Minibinder mutations against a DUF3892 domain-containing protein

Target, a DUF3892 domain-containing protein from Undibacterium: MALFFIEAVRFDDSGQRIAKVRWGKSKGGQVMPPAMVDDPQEADVQAVLDTIANGDEVLPKFNSENGIILGEKVVGIQYEDGVHGLSTASNGDPGHRLSDLPSF

Starting binder, a 76-residue minibinder: LLENLGFDLLYPSYYEDNIEEATVLYKGREFEIAIMYDEDEKVYNIMVRLGGIQHFFSASDNLREKIAKALDVLLQ

The predicted pose of the binder on its target:
Amino acid sequence: MALFFIEAVRFDDSGQRIAKVRWGKSKGGQVMPPAMVDDPQEADVQAVLDTIANGDEVLPKFNSENGIILGEKVVGIQYEDGVHGLSTASNGDPGHRLSDLPSF
Amino acid sequence: LLENLGFDLLYPSYYEDNIEEATVLYKGREFEIAIMYDEDEKVYNIMVRLGGIQHFFSASDNLREKIAKALDVLLQ
Repeated sequence: MALFFIEAVRFDDSGQRIAKVRWGKSKGGQVMPPAMVDDPQEADVQAVLDTIANGDEVLPKFNSENGIILGEKVVGIQYEDGVHGLSTASNGDPGHRLSDLPSF
Repeated sequence: LLENLGFDLLYPSYYEDNIEEATVLYKGREFEIAIMYDEDEKVYNIMVRLGGIQHFFSASDNLREKIAKALDVLLQ
């Protein structure tokens, strides 16, 4: 089981669904500060969904002047039209959802 | 460390492997806090957690104020 961080998202043309992410694999070990193995890479939503399905964990990572915030885990969802997407597990935490990450 | 800074611990803190862990009541919410010490037993990093959200930051001279600010960030 590995850990990945998403640092940015890109929305589709509607502005309502995440189409791409900028993400990377965590270095692991003791978490101080949370860091990635390599520079973040662009990926399609399906790559993230495949990673979650493989048993890996994905977290939104917010970088700020006051430190690093890791949000709740990223999960797969399915829209009414059957298209698969990404969301954050919790509804009760505005400001640290996947959609609150910087856009690219 | 947290009691000396004036925080309200719900349970006695736990210390192992240069990490002090505690549960703190702050503004009506329960937070998990981990204090990380270096080889010289100085605080160098802190993690505060509310539910599934974790906030990591480095130690500074105004540690109580920095911890309180980090807890406030998680409350918004």

The site centres on the target strand I68, I69 and L70, with the loop residues N66 and G67 before it and G71 and E72 after it. Nearby are L59, a loop running from Q30 to P34, and another loop bearing D93 and H96. All structures and binding outcomes here are computer predictions rather than measurements.

The starting binder pairs its fifth strand with the target strand, through backbone hydrogen bonds from binder Q54 to target L70 and from binder F56 to target I68. The F56 ring lies against target M32, P34 and L70. Binder H55 rests on target I69 and hydrogen-bonds to the backbone of N66, while binder I53 meets target D93 and binder M36 meets target M32. Each design is made from the baseline, the best sequence so far, and compared with it.

Design 1. I53W leaves the binder with weaker predicted binding. Binder I53, on strand 5, sits against target D93. With tryptophan there, the model cannot place the binder reliably, so no new contacts can be read. The large, rigid indole may be hard to accommodate at this end of the paired strands. The starting sequence remains the baseline.

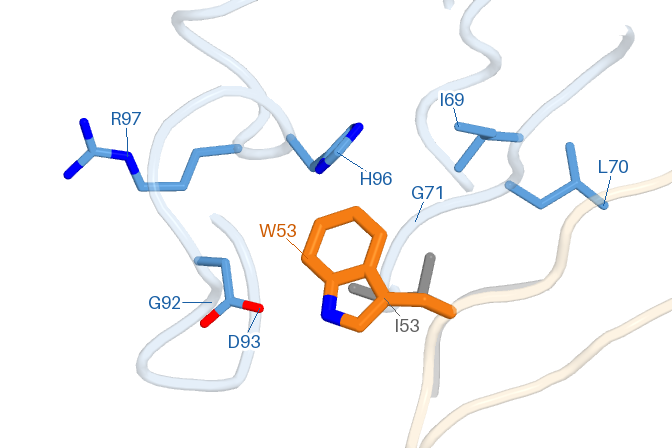
I53W near target I69, D93 and H96, with the old side chain in gray, the new one in orange and target residues in blue. In every panel, a dashed line is a polar contact in that particular model; the description keeps to bonds found in a majority of the models.

Design 2. If the binder undergoes H55L, its complex with the target is predicted to form more readily. Leucine gives up histidine's hydrogen bond to the target N66 backbone, keeps the contact with I69 and adds one with G67. Elsewhere, binder I19 now reaches target Q30, and binder V73 reaches target N66. A nonpolar side chain plausibly fits the surface of a glycine and an isoleucine well enough to outweigh the lost bond. H55L enters the baseline.

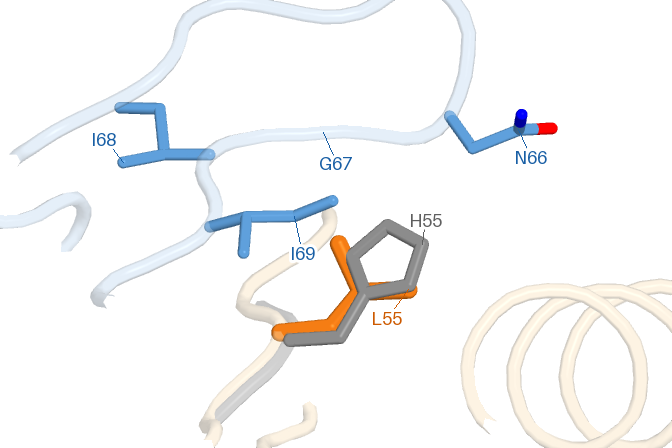
H55L beside target N66, G67, I68 and I69.

Design 3. Q54S brings no departure from the baseline in predicted affinity. Serine keeps the hydrogen bond to target L70, which is made by the backbone and needs no particular side chain. Binder L55 also picks up a contact with target N66. Glutamine's extra length appears to add little, and the mutation is not carried forward.

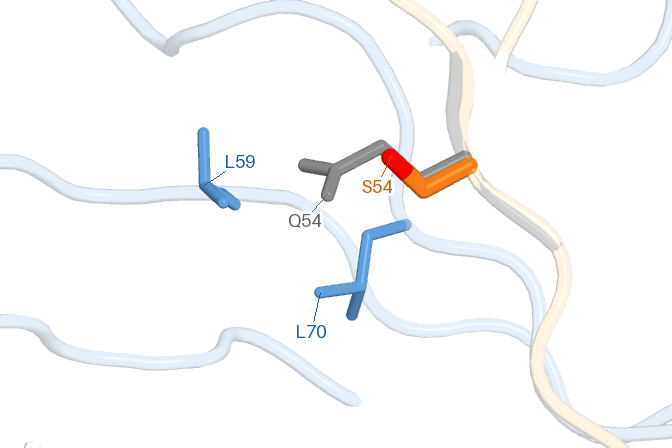
Q54S with target L59 and L70.

Design 4. With S58N, the binder is predicted to be on par with the baseline. Position 58 lies farther along strand 5, and neither serine nor asparagine makes a lasting contact with the target. Exchanging small polar residues away from the interface would be expected to matter little. S58 stays.

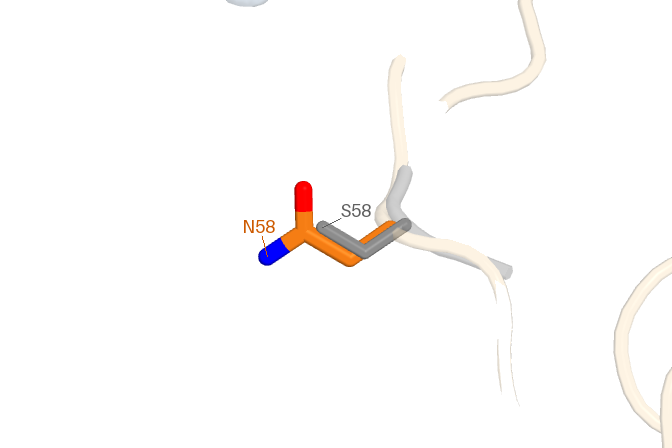
S58N, with no target residue near enough to be shown.

Design 5. N45F, I53F, Q54E and F57Y go in together, and binding drops sharply, per the model. In the baseline, binder N45 on strand 4 touches target M32, I53 meets D93, Q54 pairs with L70, and F57 grazes N66 and G67. The variant has no dependable modelled position on the target. It adds aromatic bulk and a negative charge at the interface, either of which could interfere, but no single mutation can be blamed. All four are discarded.

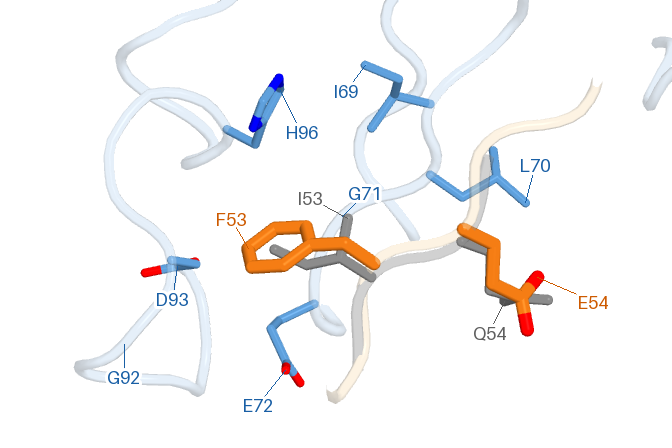
I53F and Q54E near target I69, L70, E72, D93 and H96.

Design 6. F57M makes for a weaker binder in the prediction. Binder F57 only brushes target N66 and G67, and methionine keeps just the faint N66 contact. Next to it, binder L55 shifts from target G67 to N66, and binder I19 loses target Q30. The ring may help position the strand and its neighbours, which would give it more weight than its light contacts suggest. F57 is retained.

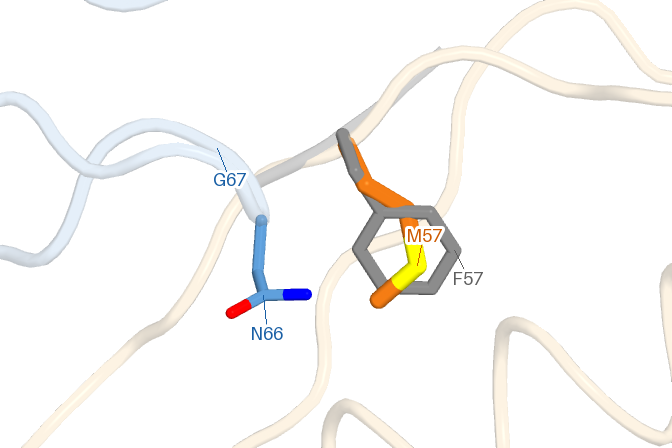
F57M beside target N66 and G67.

Design 7. If the binder takes Y44Q, N45Q, F56L and V73A, the complex is expected to form far less readily. Beforehand, binder Y44 skims target Q30 and M32, N45 touches M32, F56 lies against M32, P34 and L70, and V73 on the helix meets N66. Afterwards, the model finds no trustworthy arrangement of the two chains. Removing two aromatic rings and trimming the valine could cost packing both at the interface and within the binder, though the effects cannot be separated. The baseline is unchanged.

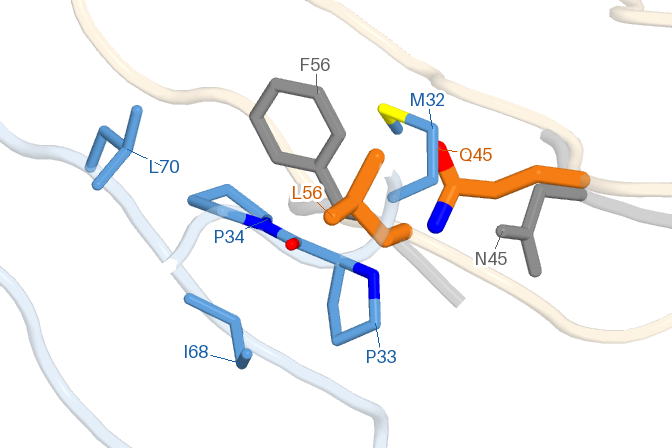
F56L and N45Q, overlaid on the earlier design's pose, with target M32, P33, P34, I68 and L70.

Design 8. I53W, now on the baseline containing L55, gives a decline in predicted affinity. This time the contacts can be read: tryptophan leaves target D93 and lies across I69, G71, E72 and H96, while binder L55 gains target I68. A broader footprint does not ensure a better fit. Together with design 1, this suggests that the indole suits this partly polar corner less well than the compact isoleucine, which stays.

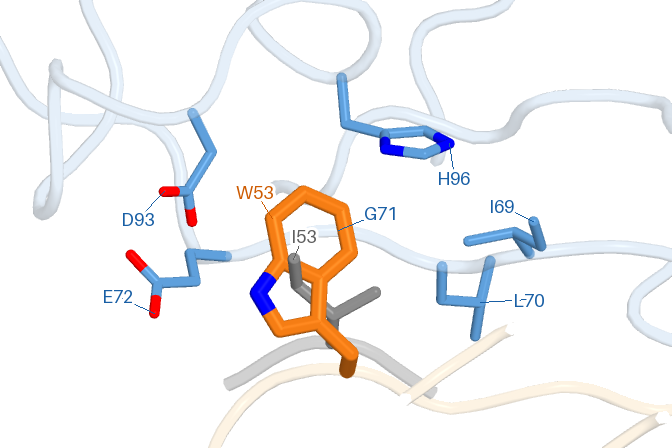
I53W among target I69, G71, E72, D93 and H96.

Design 9. N45Q in the binder is likely to match the baseline, according to the model. Glutamine keeps the amide, adds a methylene and touches target M32 just as asparagine does. The position seems to tolerate the extra length, so N45Q alone is unlikely to account for design 7. It is not adopted.

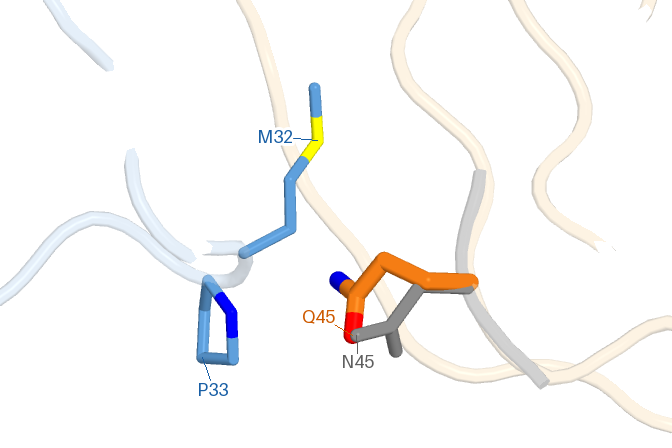
N45Q next to target M32 and P33.

Design 10. F56Y goes in, and modelled binding holds steady. Tyrosine preserves the ring's contacts with target M32, P34 and L70 and the backbone hydrogen bond to I68. Binder Q54 additionally leans on target L70. The shared aromatic ring probably does the work on this hydrophobic patch, with no evident benefit from the hydroxyl. The baseline keeps F56.

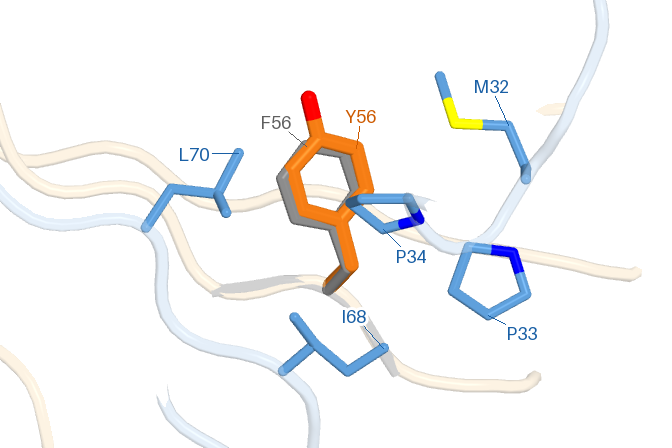
F56Y with target M32, P33, P34, I68 and L70.

Design 11. L55M leaves the binder weaker, as computed. Methionine still covers target I69 but touches N66 in place of G67. The contacts that arrived with leucine, binder I19 to target Q30 and binder V73 to target N66, both disappear. Being nonpolar is apparently not enough here, and the longer, more flexible chain may seat the binder less well than branched leucine. L55 stays.

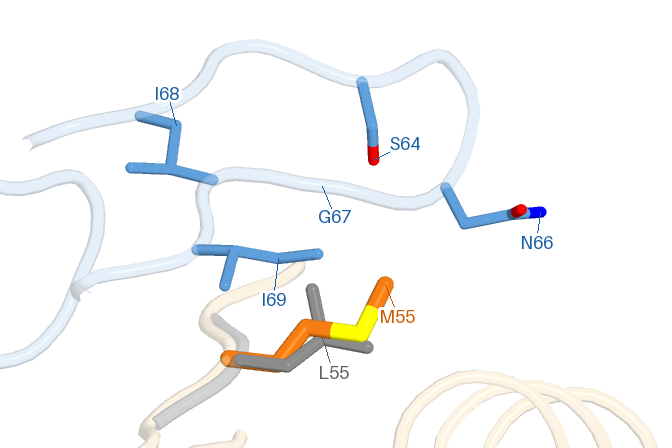
L55M beside target N66, G67, I68 and I69.

Design 12. If the binder undergoes F57I, the model has the complex forming less readily. Like methionine in design 6, isoleucine barely reaches target N66 and loses the light touch on G67. So small a change in contacts hardly explains the result. Since both aliphatic replacements fare worse, the flat ring itself may matter, and F57 is kept.

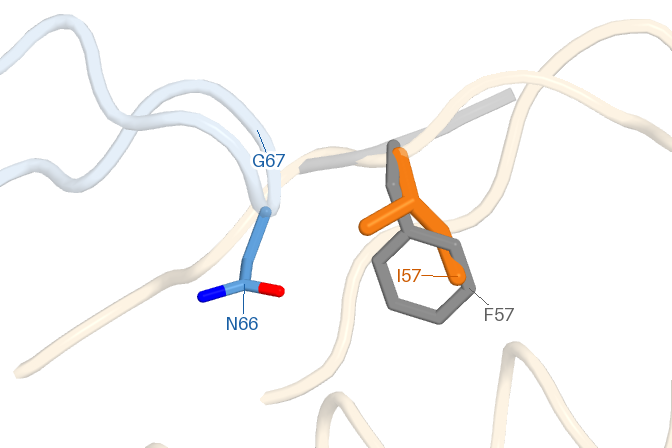
F57I near target N66 and G67.

Design 13. A34M, M36R, D40E and N45E together yield an improvement over the baseline in predicted affinity. On binder strand 3, M34 just reaches target M32, where alanine made no lasting contact. R36 keeps the former methionine's contact with target M32 and adds a hydrogen bond to its backbone. E45 touches M32 as asparagine did, and loop position 40 stays clear of the target. Binder Q54 also gains side contact with target L70, and binder L55 with target N66.

Arginine is chemically suited to this spot, since its aliphatic stem can lie along a methionine while its tip donates a hydrogen bond to the backbone. Closer enclosure of target M32 is a plausible reason for the gain, but none of these mutations is tested alone. All four join the baseline.

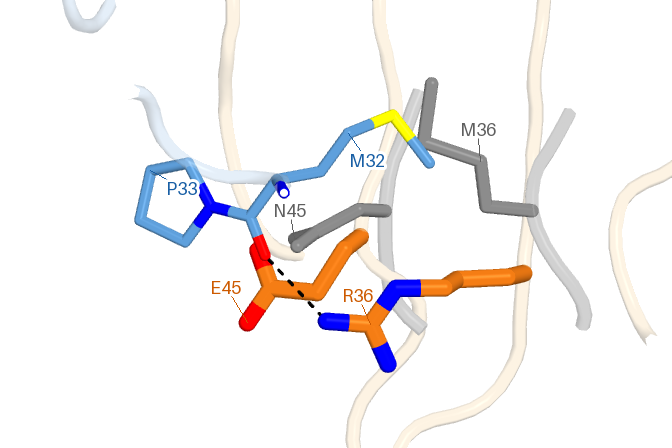
M36R and N45E with target M32 and P33.

Design 14. L71M in the binder is predicted to make it a better binder than the baseline. Position 71, on the helix, has no lasting target contact as either leucine or methionine. The visible difference is that binder M34 now rests fully against target M32. An adjustment of the binder's own packing could be responsible, although the contacts do not establish this. L71M is carried forward.

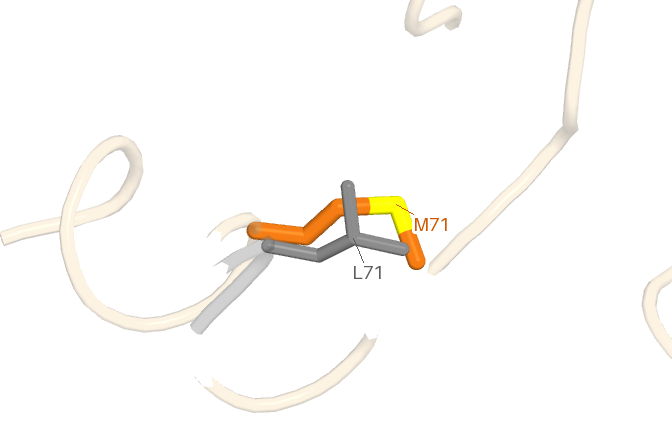
L71M, which has no target residue close enough to draw.

Design 15. L55V is tried, and binding falls in the model. The shorter valine holds on to target G67 and I69 but no longer reaches N66. Binder I19 loses target Q30, and binder M34 loses target M32. With both valine and methionine falling behind, leucine's particular reach and shape seem to matter, perhaps by setting how the rest of the binder meets the target. L55 remains.

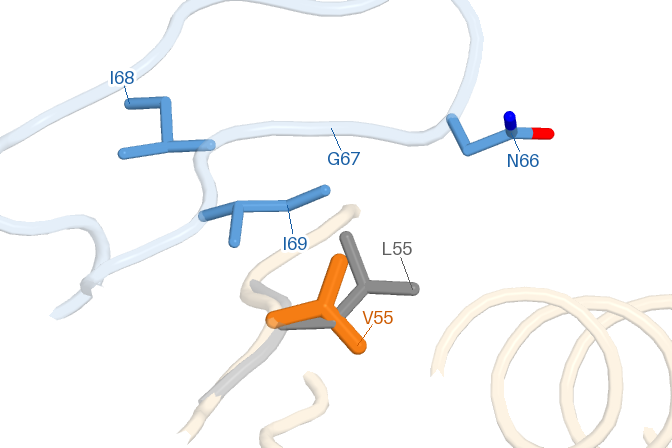
L55V beside target N66, G67, I68 and I69.

Design 16. F56Y, repeated on the current baseline, leaves an equally good binder by prediction. Tyrosine keeps target P34 and L70 and the backbone bond to I68, but loses M32, as do binder M34 and E45. Binder I19 and M34 now touch target V31, and the R36 hydrogen bond moves from the backbone of M32 to that of V31. The new contacts on this loop appear to offset the lost ones. F56 stays in the baseline.

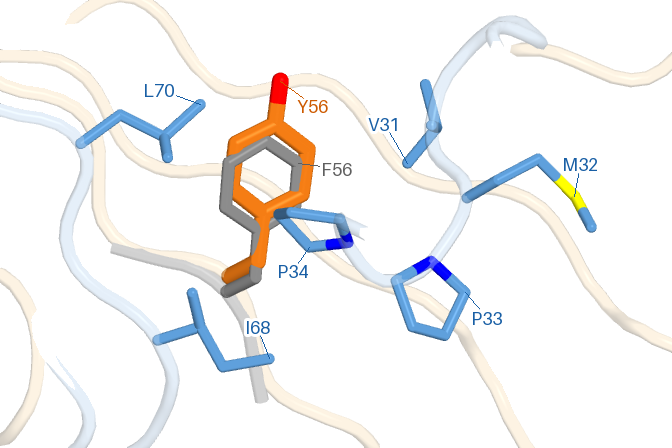
F56Y with target V31, M32, P34, I68 and L70.

Design 17. If the binder takes R36D, Q54H, L55Y and F56W, the complex is computed to form far less readily. These replace the residue hydrogen-bonded to the target M32 backbone and the stretch of strand 5 that pairs with target I68 and L70 and covers N66, G67 and I69. The model cannot dock the variant with any certainty. Aspartate lacks arginine's reach and donor groups, and larger rings could crowd the paired strands, but the individual effects are unknown. None is kept.

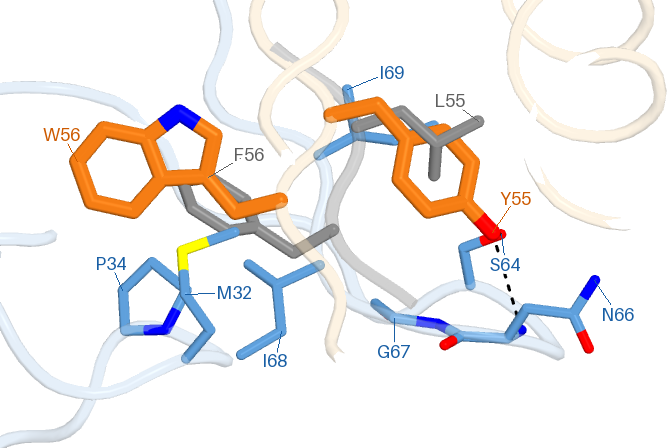
F56W and L55Y near target M32, P34, N66, G67, I68 and I69.

The best sequence overall is design 14, which carries A34M, M36R, D40E, N45E, H55L and L71M. It is predicted to bind far better than the starting binder, and its interface is modelled with confidence.

Final binder: LLENLGFDLLYPSYYEDNIEEATVLYKGREFEIMIRYDEEEKVYEIMVRLGGIQLFFSASDNLREKIAKAMDVLLQ

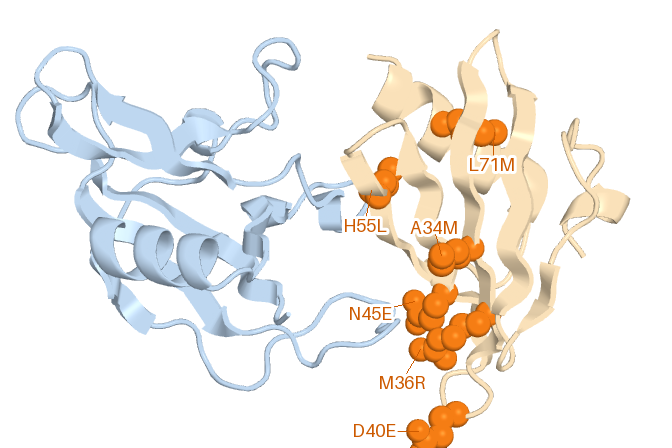
The whole final complex, with the target in pale blue, the binder in pale orange and side chains that differ from the start as orange spheres.

For this target, the predictions favor a binder strand that pairs with target I68 and L70 through the backbone of positions 56 and 54. Position 54 accepts glutamine or serine. At 56, phenylalanine and tyrosine serve equally on the patch around target P34 and L70. At 55, leucine over target N66, G67 and I69 is preferred to histidine, methionine or valine. The predictions also favor isoleucine at 53, beside target D93, and phenylalanine at 57 despite its slight contact.

The other anchor in the models is the loop around target M32. The favored arrangement surrounds that residue with binder I19, M34, R36, E45 and F56, combining nonpolar contact with a hydrogen bond from R36 to the target backbone, though M34, R36 and E45 are supported only as part of a group. On the helix, V73 meets target N66, and methionine is favored at 71, apparently indirectly. The predictions argue against tryptophan at 53, methionine or isoleucine at 57, and combined changes that add bulk to the paired strand or strip aromatic rings from the interface.